The target is a bacterial LuxR family transcriptional regulator.

Target sequence: MKALLGTLLLAAAVPAAAGPAPASPLLGSWSVDLTRLPIPPEARPKSVTITYSDAGAGKWRADVVVMRPDGSKDHAESVYPLDGTSVPVTGNFEADTTAARLPEANVMIMALAKGGIPASTRIYAVAPDGKTMTETAVYFRDGQPVMRTNYFTRVK

Starting binder sequence: MSLLKKLVLLQAVYAYKGKKELAKIVYTFDEDGPEVKFEFKDGSFEIIGKKNYLKADLDGKKIEVEYKTEEEFDEKLKELIEFFKKQ

Backbone model:
Amino acid sequence: MKALLGTLLLAAAVPAAAGPAPASPLLGSWSVDLTRLPIPPEARPKSVTITYSDAGAGKWRADVVVMRPDGSKDHAESVYPLDGTSVPVTGNFEADTTAARLPEANVMIMALAKGGIPASTRIYAVAPDGKTMTETAVYFRDGQPVMRTNYFTRVK
Amino acid sequence: MSLLKKLVLLQAVYAYKGKKELAKIVYTFDEDGPEVKFEFKDGSFEIIGKKNYLKADLDGKKIEVEYKTEEEFDEKLKELIEFFKKQ
Repeated sequence: MKALLGTLLLAAAVPAAAGPAPASPLLGSWSVDLTRLPIPPEARPKSVTITYSDAGAGKWRADVVVMRPDGSKDHAESVYPLDGTSVPVTGNFEADTTAARLPEANVMIMALAKGGIPASTRIYAVAPDGKTMTETAVYFRDGQPVMRTNYFTRVK
Repeated sequence: MSLLKKLVLLQAVYAYKGKKELAKIVYTFDEDGPEVKFEFKDGSFEIIGKKNYLKADLDGKKIEVEYKTEEEFDEKLKELIEFFKKQ
């Protein structure tokens, strides 16, 4: 079965993704499913990629890269502990701090704020197959709560 | 909608309407599911969401109730969300 050799090679290419503690399927890179975004196709970004990586010392790093329709990129970055302590975010238009905690190995809660005012709270959950992730975001528009779920597929 | 999503929605509405600055999110595992606490810089707001169980201290009003069904629990969470939306 030649497909088994291909599968083994793919598996060998991924072993480092689950490496350091905490062993979490969230670590890695995730690309948004653009077709499921609740915005008109002409307003959609060309891509959204989230990368979670081990930053050492019990901290994680998040990189969010958005490619706009005109090809320009926005890049948000943070390095944070997993105990819910608030830290700075750079490059995020809507937030200057983040706080994150993992209630489960495959679930992360992230609270984003700007100027001390809650901006959004987001739940990232990786499905049991390790290949899909949801982002459920709660934020406010015209004083009303909005809850929206975005869908991501693992890139690596 | 999962319990975690409902608790996060309730927390977000409560904090936004009261302009509460969140200091920390605390999650505790137990056999009955997650317990979630939200700590604010000028006070505390505690929702301990177990399966069909709510314990909360909402600006001095205390609630501690075990609901017989998920439907009753869901209705209570919706009621609280709507209450805070009107603040």

However plausible they may look, the structures and binding effects described here were all computed, and none was measured.

The first step changed the starting binder, which served as the template, from V to N at position 8 and Y to N at position 16. Both sat in its first helix, V8 against the target's T121 and I123, and Y16 against F140. After these changes, predicted affinity was much lower. The variant had no reliable placement, probably because small polar amides covered those largely nonpolar surfaces poorly.

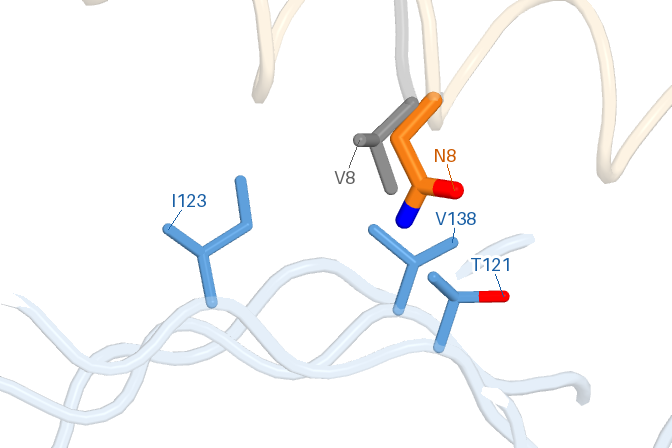
V to N at position 8, overlaid on the earlier pose near T121, I123 and V138, with the old side chain gray, the new one orange and target residues blue. The close-ups each come from a single predicted structure, whose polar contacts are dashed; a bond that most other predictions lack is treated as absent in the text.

Next came L to I at position 9 and A to N at position 12, where both original helix residues rested on the target's V138. This pair was flagged as probably binding more loosely than the template. Its position on the target was uncertain. Isoleucine branches close to the backbone and asparagine is larger and more polar than alanine, so either could have spoiled the fit.

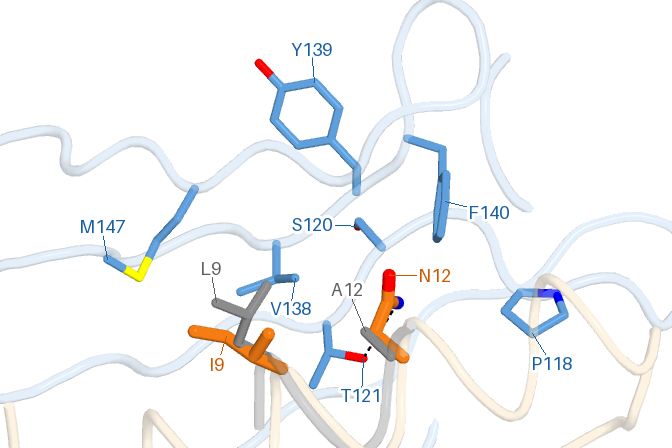
L to I at position 9 and A to N at position 12, near the target's T121, V138 and F140.

The third step made A to K at position 23 and I to L at position 25, in the binder's first strand. A23 had no consistent contact, while I25 grazed the target's D83, G84, R101, I109 and A111. For this variant, predicted affinity rose, and it became the template. K23 and L25 formed backbone-to-backbone hydrogen bonds with the target's S86 and G84, respectively. L25 also packed against G84, A100, R101 and I109, and the binder's K19 reached I117. The strand seemed better seated, though neither change could be credited alone.

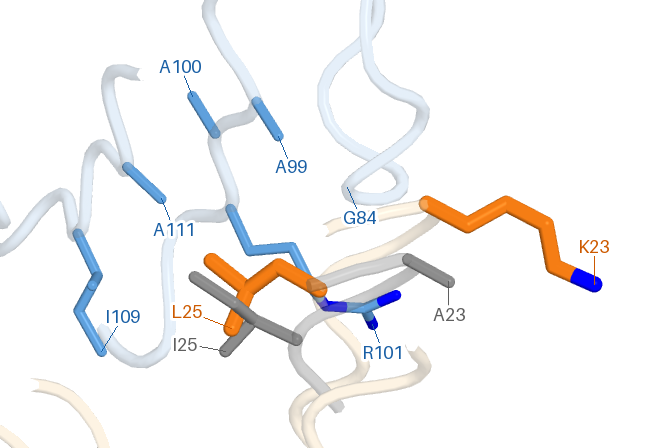
I to L at position 25 and A to K at position 23, with the target's G84, A100, R101 and I109.

The fourth step tried L to V at position 22 and I to V at position 81. L22, in a loop, brushed the target's S86, A99 and A111; I81, in the second helix, had no steady target contact. As modeled, the pair appeared to impair binding severely. No dependable pose emerged. Shortening I81 might have loosened the binder's own fold, but the contacts offered no clear explanation.

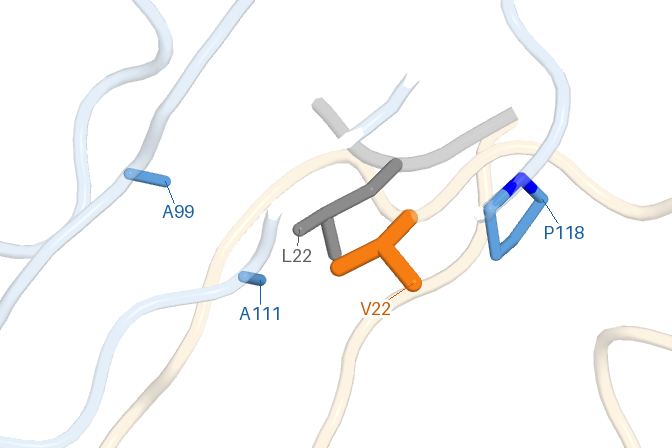
L to V at position 22, near the target's A99, A111 and P118.

The fifth step combined A to S at position 12 with K to L at position 85. A12 lay on the target's V138, and K85, in the second helix, on P145. Taken together, the changes appeared about neutral for predicted binding, and the template stayed. S12 hydrogen-bonded to T121 and packed on V138 and F140, while L85 retained P145. However, the binder's L9 lost V138 and its K17 lost a hydrogen bond to the backbone of G143, so gains and losses may have canceled.

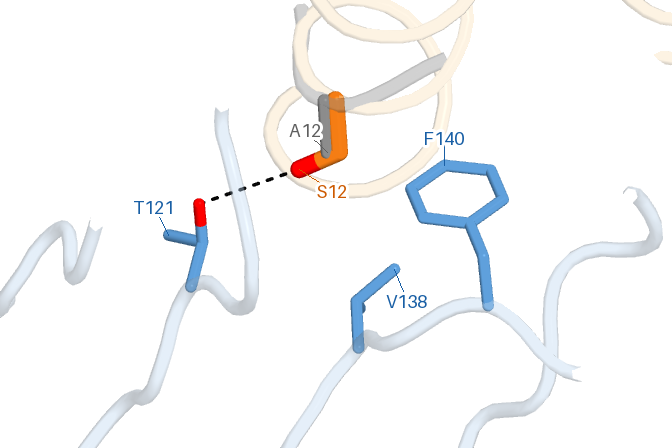
A to S at position 12, beside the target's T121, V138 and F140.

Q to L at position 11 and Y to R at position 27 followed. Q11 had hydrogen-bonded to the target's T121; Y27 had packed on R101, P103 and I109 and made a backbone hydrogen bond to R101. This variant was predicted to be a far worse binder than the template. It found no convincing pose. Leucine could not supply glutamine's side-chain hydrogen bond, and arginine replaced an aromatic ring with a positive charge near R101; either might have been costly.

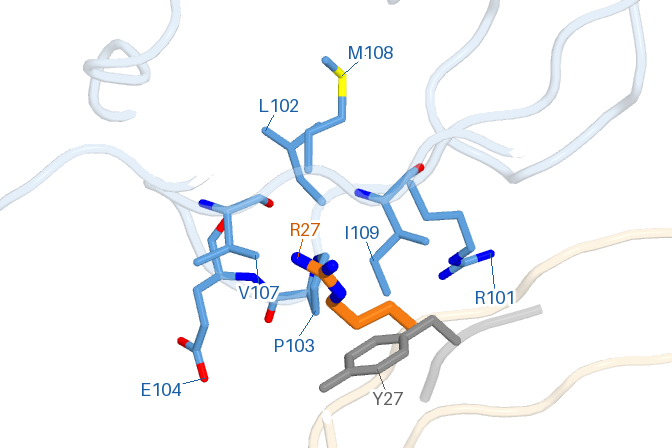
Y to R at position 27, overlaid on the earlier pose near the target's R101, P103 and I109.

The seventh step paired K to R at position 50 with K to L at position 85. K50, in the third strand, had no lasting target contact, and K85 lay against the target's P145. After these changes, predicted affinity was higher, and both were carried forward. R50 stayed out of the interface and L85 kept P145, although the binder's K17 again lost its bond to G143. Leucine plausibly suited the nonpolar proline ring, but the same change had brought no net gain alongside S12, so its share was uncertain.

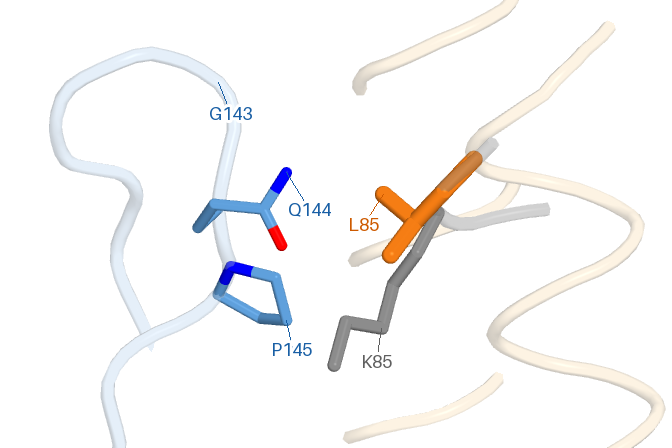
K to L at position 85, beside the target's G143, Q144 and P145.

The eighth step introduced L to R at position 4 and V to D at position 26. L4, in the first helix, packed against the target's I109 and I123, while V26, in the first strand, only skimmed R101. The pair was flagged as probably binding much more loosely. The variant could not be placed with confidence. A charge between two isoleucines was likely unfavorable, and aspartate tends to suit strands poorly.

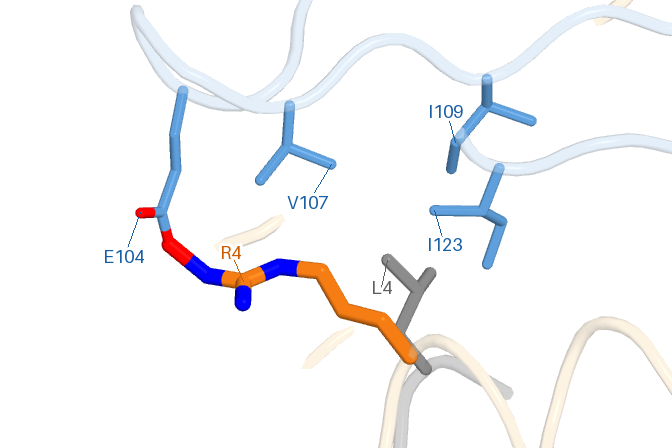
L to R at position 4, near the target's V107, I109 and I123.

The ninth step made V to W at position 13 and F to W at position 29. V13 sat against the target's F140 and P145, and F29, in a loop, against P103. For this variant, predicted affinity fell sharply. No trustworthy pose resulted, suggesting that at least one site lacked room for tryptophan's large double ring.

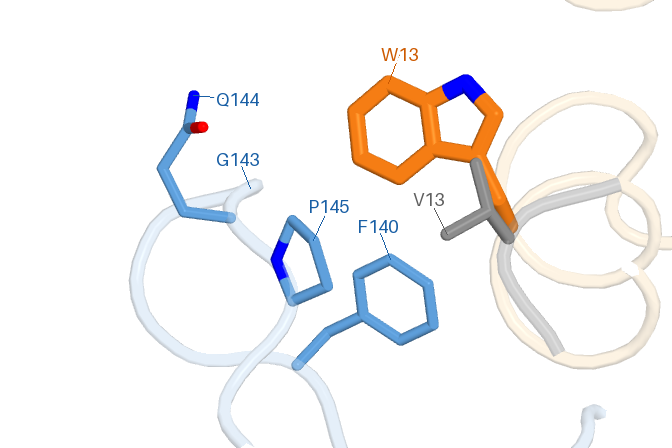
V to W at position 13, near the target's F140, G143 and P145.

Then came V to E at position 26 and F to G at position 29. V26 had only light contact with the target's R101, and F29 rested on P103. In the model, the pair appeared to enhance binding greatly, and it entered the template. E26 still only grazed R101, and G29 had no steady contact, so the contacts did not explain the gain. Glutamate may have offered a loose attraction to the arginine, or glycine may have let the loop relax.

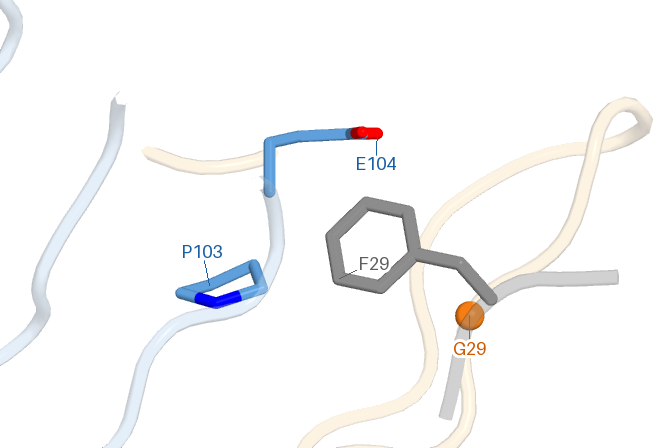
F to G at position 29, near the target's P103 and E104.

The eleventh step tested A to S at position 15 and K to Y at position 20. A15, in the first helix, lightly touched the target's P118, and K20, in the following loop, brushed G116 and P118. Together, the changes appeared to disfavor predicted binding strongly. S15 packed on P118 and Y20 remained marginal, but the binder's K19 lost its contact with I117. A hydroxyl pressed against proline may have disturbed the seating of the loop.

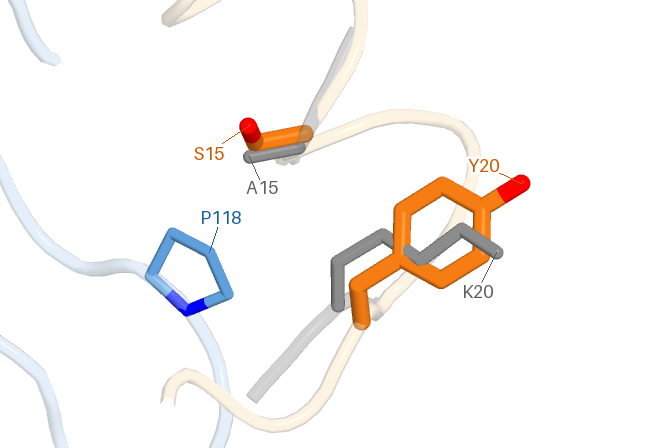
K to Y at position 20 and A to S at position 15, around the target's P118.

The twelfth step made M to F at position 1 and L to Q at position 25. M1 lay on the target's M147; L25 packed on R101 and I109 and shared a backbone hydrogen bond with G84. This variant was expected to be a much worse binder than the template. F1 moved to V107 and A125. Q25 kept the G84 bond, packed on G84 and R101, and hydrogen-bonded to the backbones of A99 and I109. Those bonds may not have repaid the cost of burying an amide, or leaving M147 may have hurt.

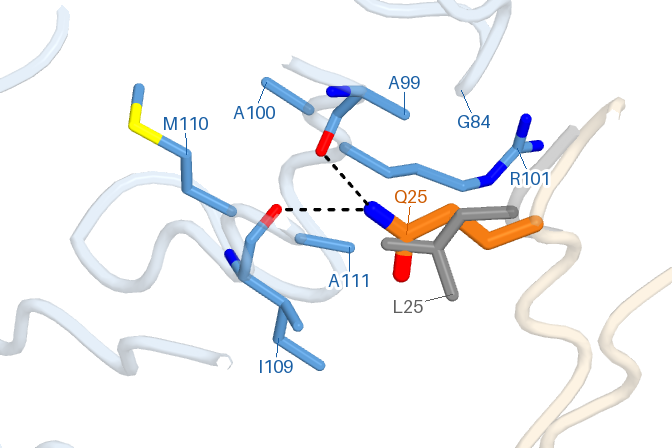
L to Q at position 25, among the target's G84, A99, R101 and I109.

Next were L to V at position 4 and L to G at position 9. L4 contacted the target's I109, and L9 covered V138 and M147. After these changes, predicted affinity was far lower. The binder shifted: V4 met I123, G9 held no steady contact, and L85 came off the target's P145. The helix probably needed the longer nonpolar side chains, and glycine may also have destabilized it.

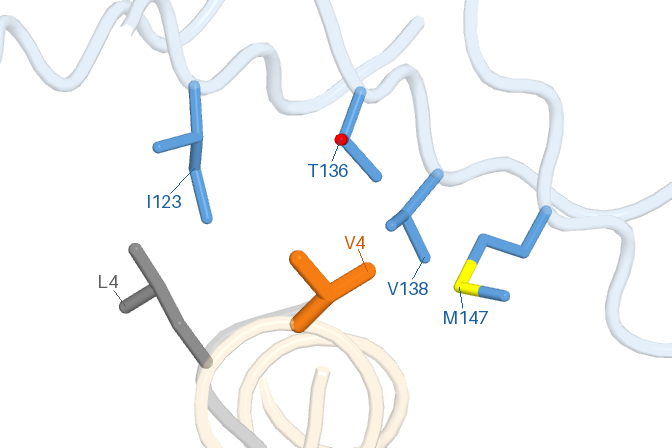
L to V at position 4, with the old binder overlaid on the new pose near the target's I123, T136, V138 and M147.

The fourteenth step restored two starting residues, with K to A at position 23 and L to K at position 85. K23 shared a backbone hydrogen bond with the target's S86, and L85 packed on P145. The pair was flagged as probably looser in binding than the template. A23 kept the S86 bond, which therefore did not require lysine, and K85 kept P145 while adding a hydrogen bond to Q144. The contacts did not account for the decline, though lysine's better fit to a strand or leucine's nonpolar surface may have mattered.

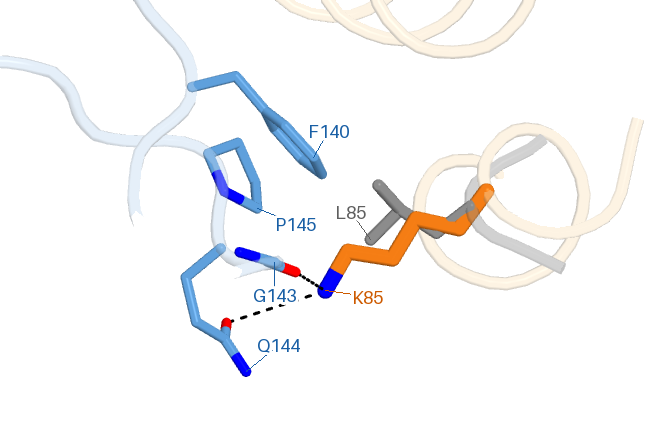
L to K at position 85, near the target's F140, Q144 and P145.

The fifteenth step brought L to V at position 22 and L to I at position 25. L22 skimmed the target's S86, A99 and A111, while L25 packed on R101 and I109 and bonded to the G84 backbone. For this variant, predicted affinity rose, making it the template. V22 settled onto A111. I25 kept the G84 bond, packed on A99 and R101, and added a backbone hydrogen bond to R101. The binder's E21 also gained a hydrogen bond to T97 and packing on A113. Valine and isoleucine favor extended backbones and may have aligned this segment. Since V22 was accepted here, the fourth step's loss probably reflected V81 or the different surrounding sequence.

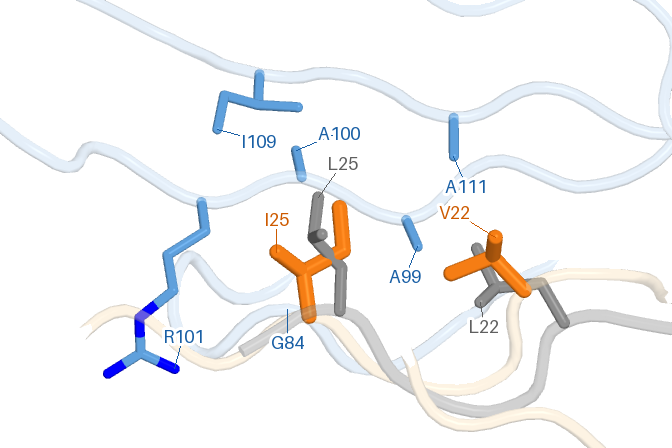
L to I at position 25 and L to V at position 22, with the target's G84, A99, R101 and A111.

The sixteenth step made K to Y at position 20 and E to A at position 21. K20 grazed the target's P118, while E21 hydrogen-bonded to T97 and packed on A113 and G116. As modeled, the pair appeared to leave binding about unchanged, and it was not adopted. Y20 still only grazed P118, and A21 retained just G116, so the T97 bond seemed dispensable. Tolerance of Y20 here made S15 the likelier cause of the eleventh step's loss.

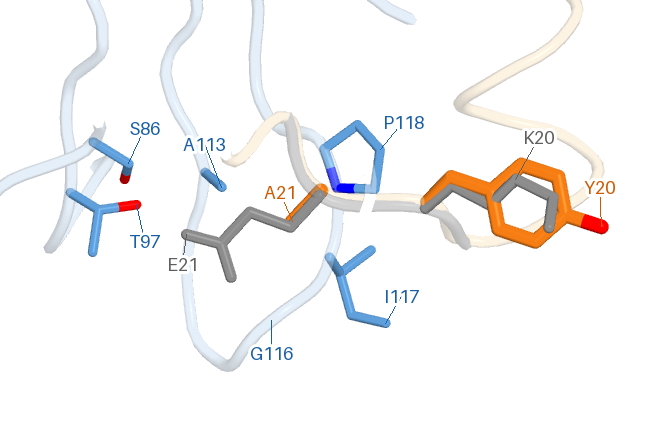
E to A at position 21 and K to Y at position 20, near the target's T97, A113, G116 and P118.

The best design overall came from the fifteenth step. It had a confidently modeled interface and was predicted to bind far better than the start. Its new residues were V22, K23, E26, G29, R50 and L85, with position 25 back at isoleucine.

Final binder sequence: MSLLKKLVLLQAVYAYKGKKEVKKIEYTGDEDGPEVKFEFKDGSFEIIGRKNYLKADLDGKKIEVEYKTEEEFDEKLKELIEFFLKQ

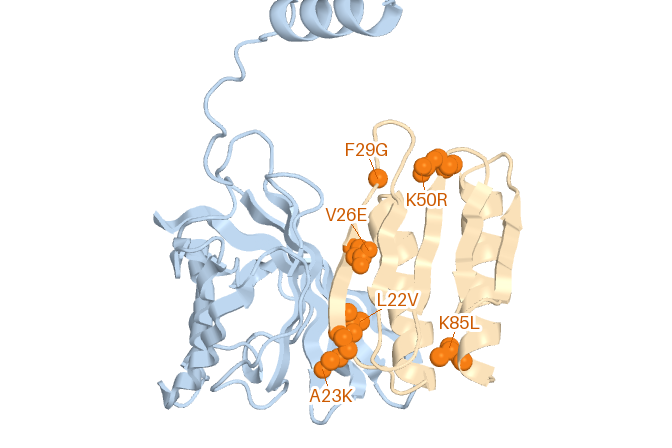
The whole final complex, with the target pale blue, the binder pale orange and side chains that differ from the start shown as orange spheres.

For this target, the predictions favored a largely nonpolar helix face: binder L4 on I109, V8 on T121 and I123, L9 and A12 on V138, and V13 and Y16 on F140. M1 covered the target's M147, K5 bonded to T136, and L85 met P145. They also favored a strand anchored by backbone hydrogen bonds from positions 23 and 25 to the target's S86 and G84, with valine at 22, an aliphatic side chain at 25 and tyrosine at 27 against P103. Glutamate at 26 with glycine at 29 gave the largest predicted gain.

Because changes came in pairs, the cautions are tentative. The predictions argued against polar or charged residues at binder positions 4, 8, 16 and 25, shrinking 4 and 9, anything larger than serine at 12, tryptophan at 13 or 29, serine at 15 and arginine at 27. They generally favored well-fitted nonpolar packing and backbone pairing over extra side-chain hydrogen bonds.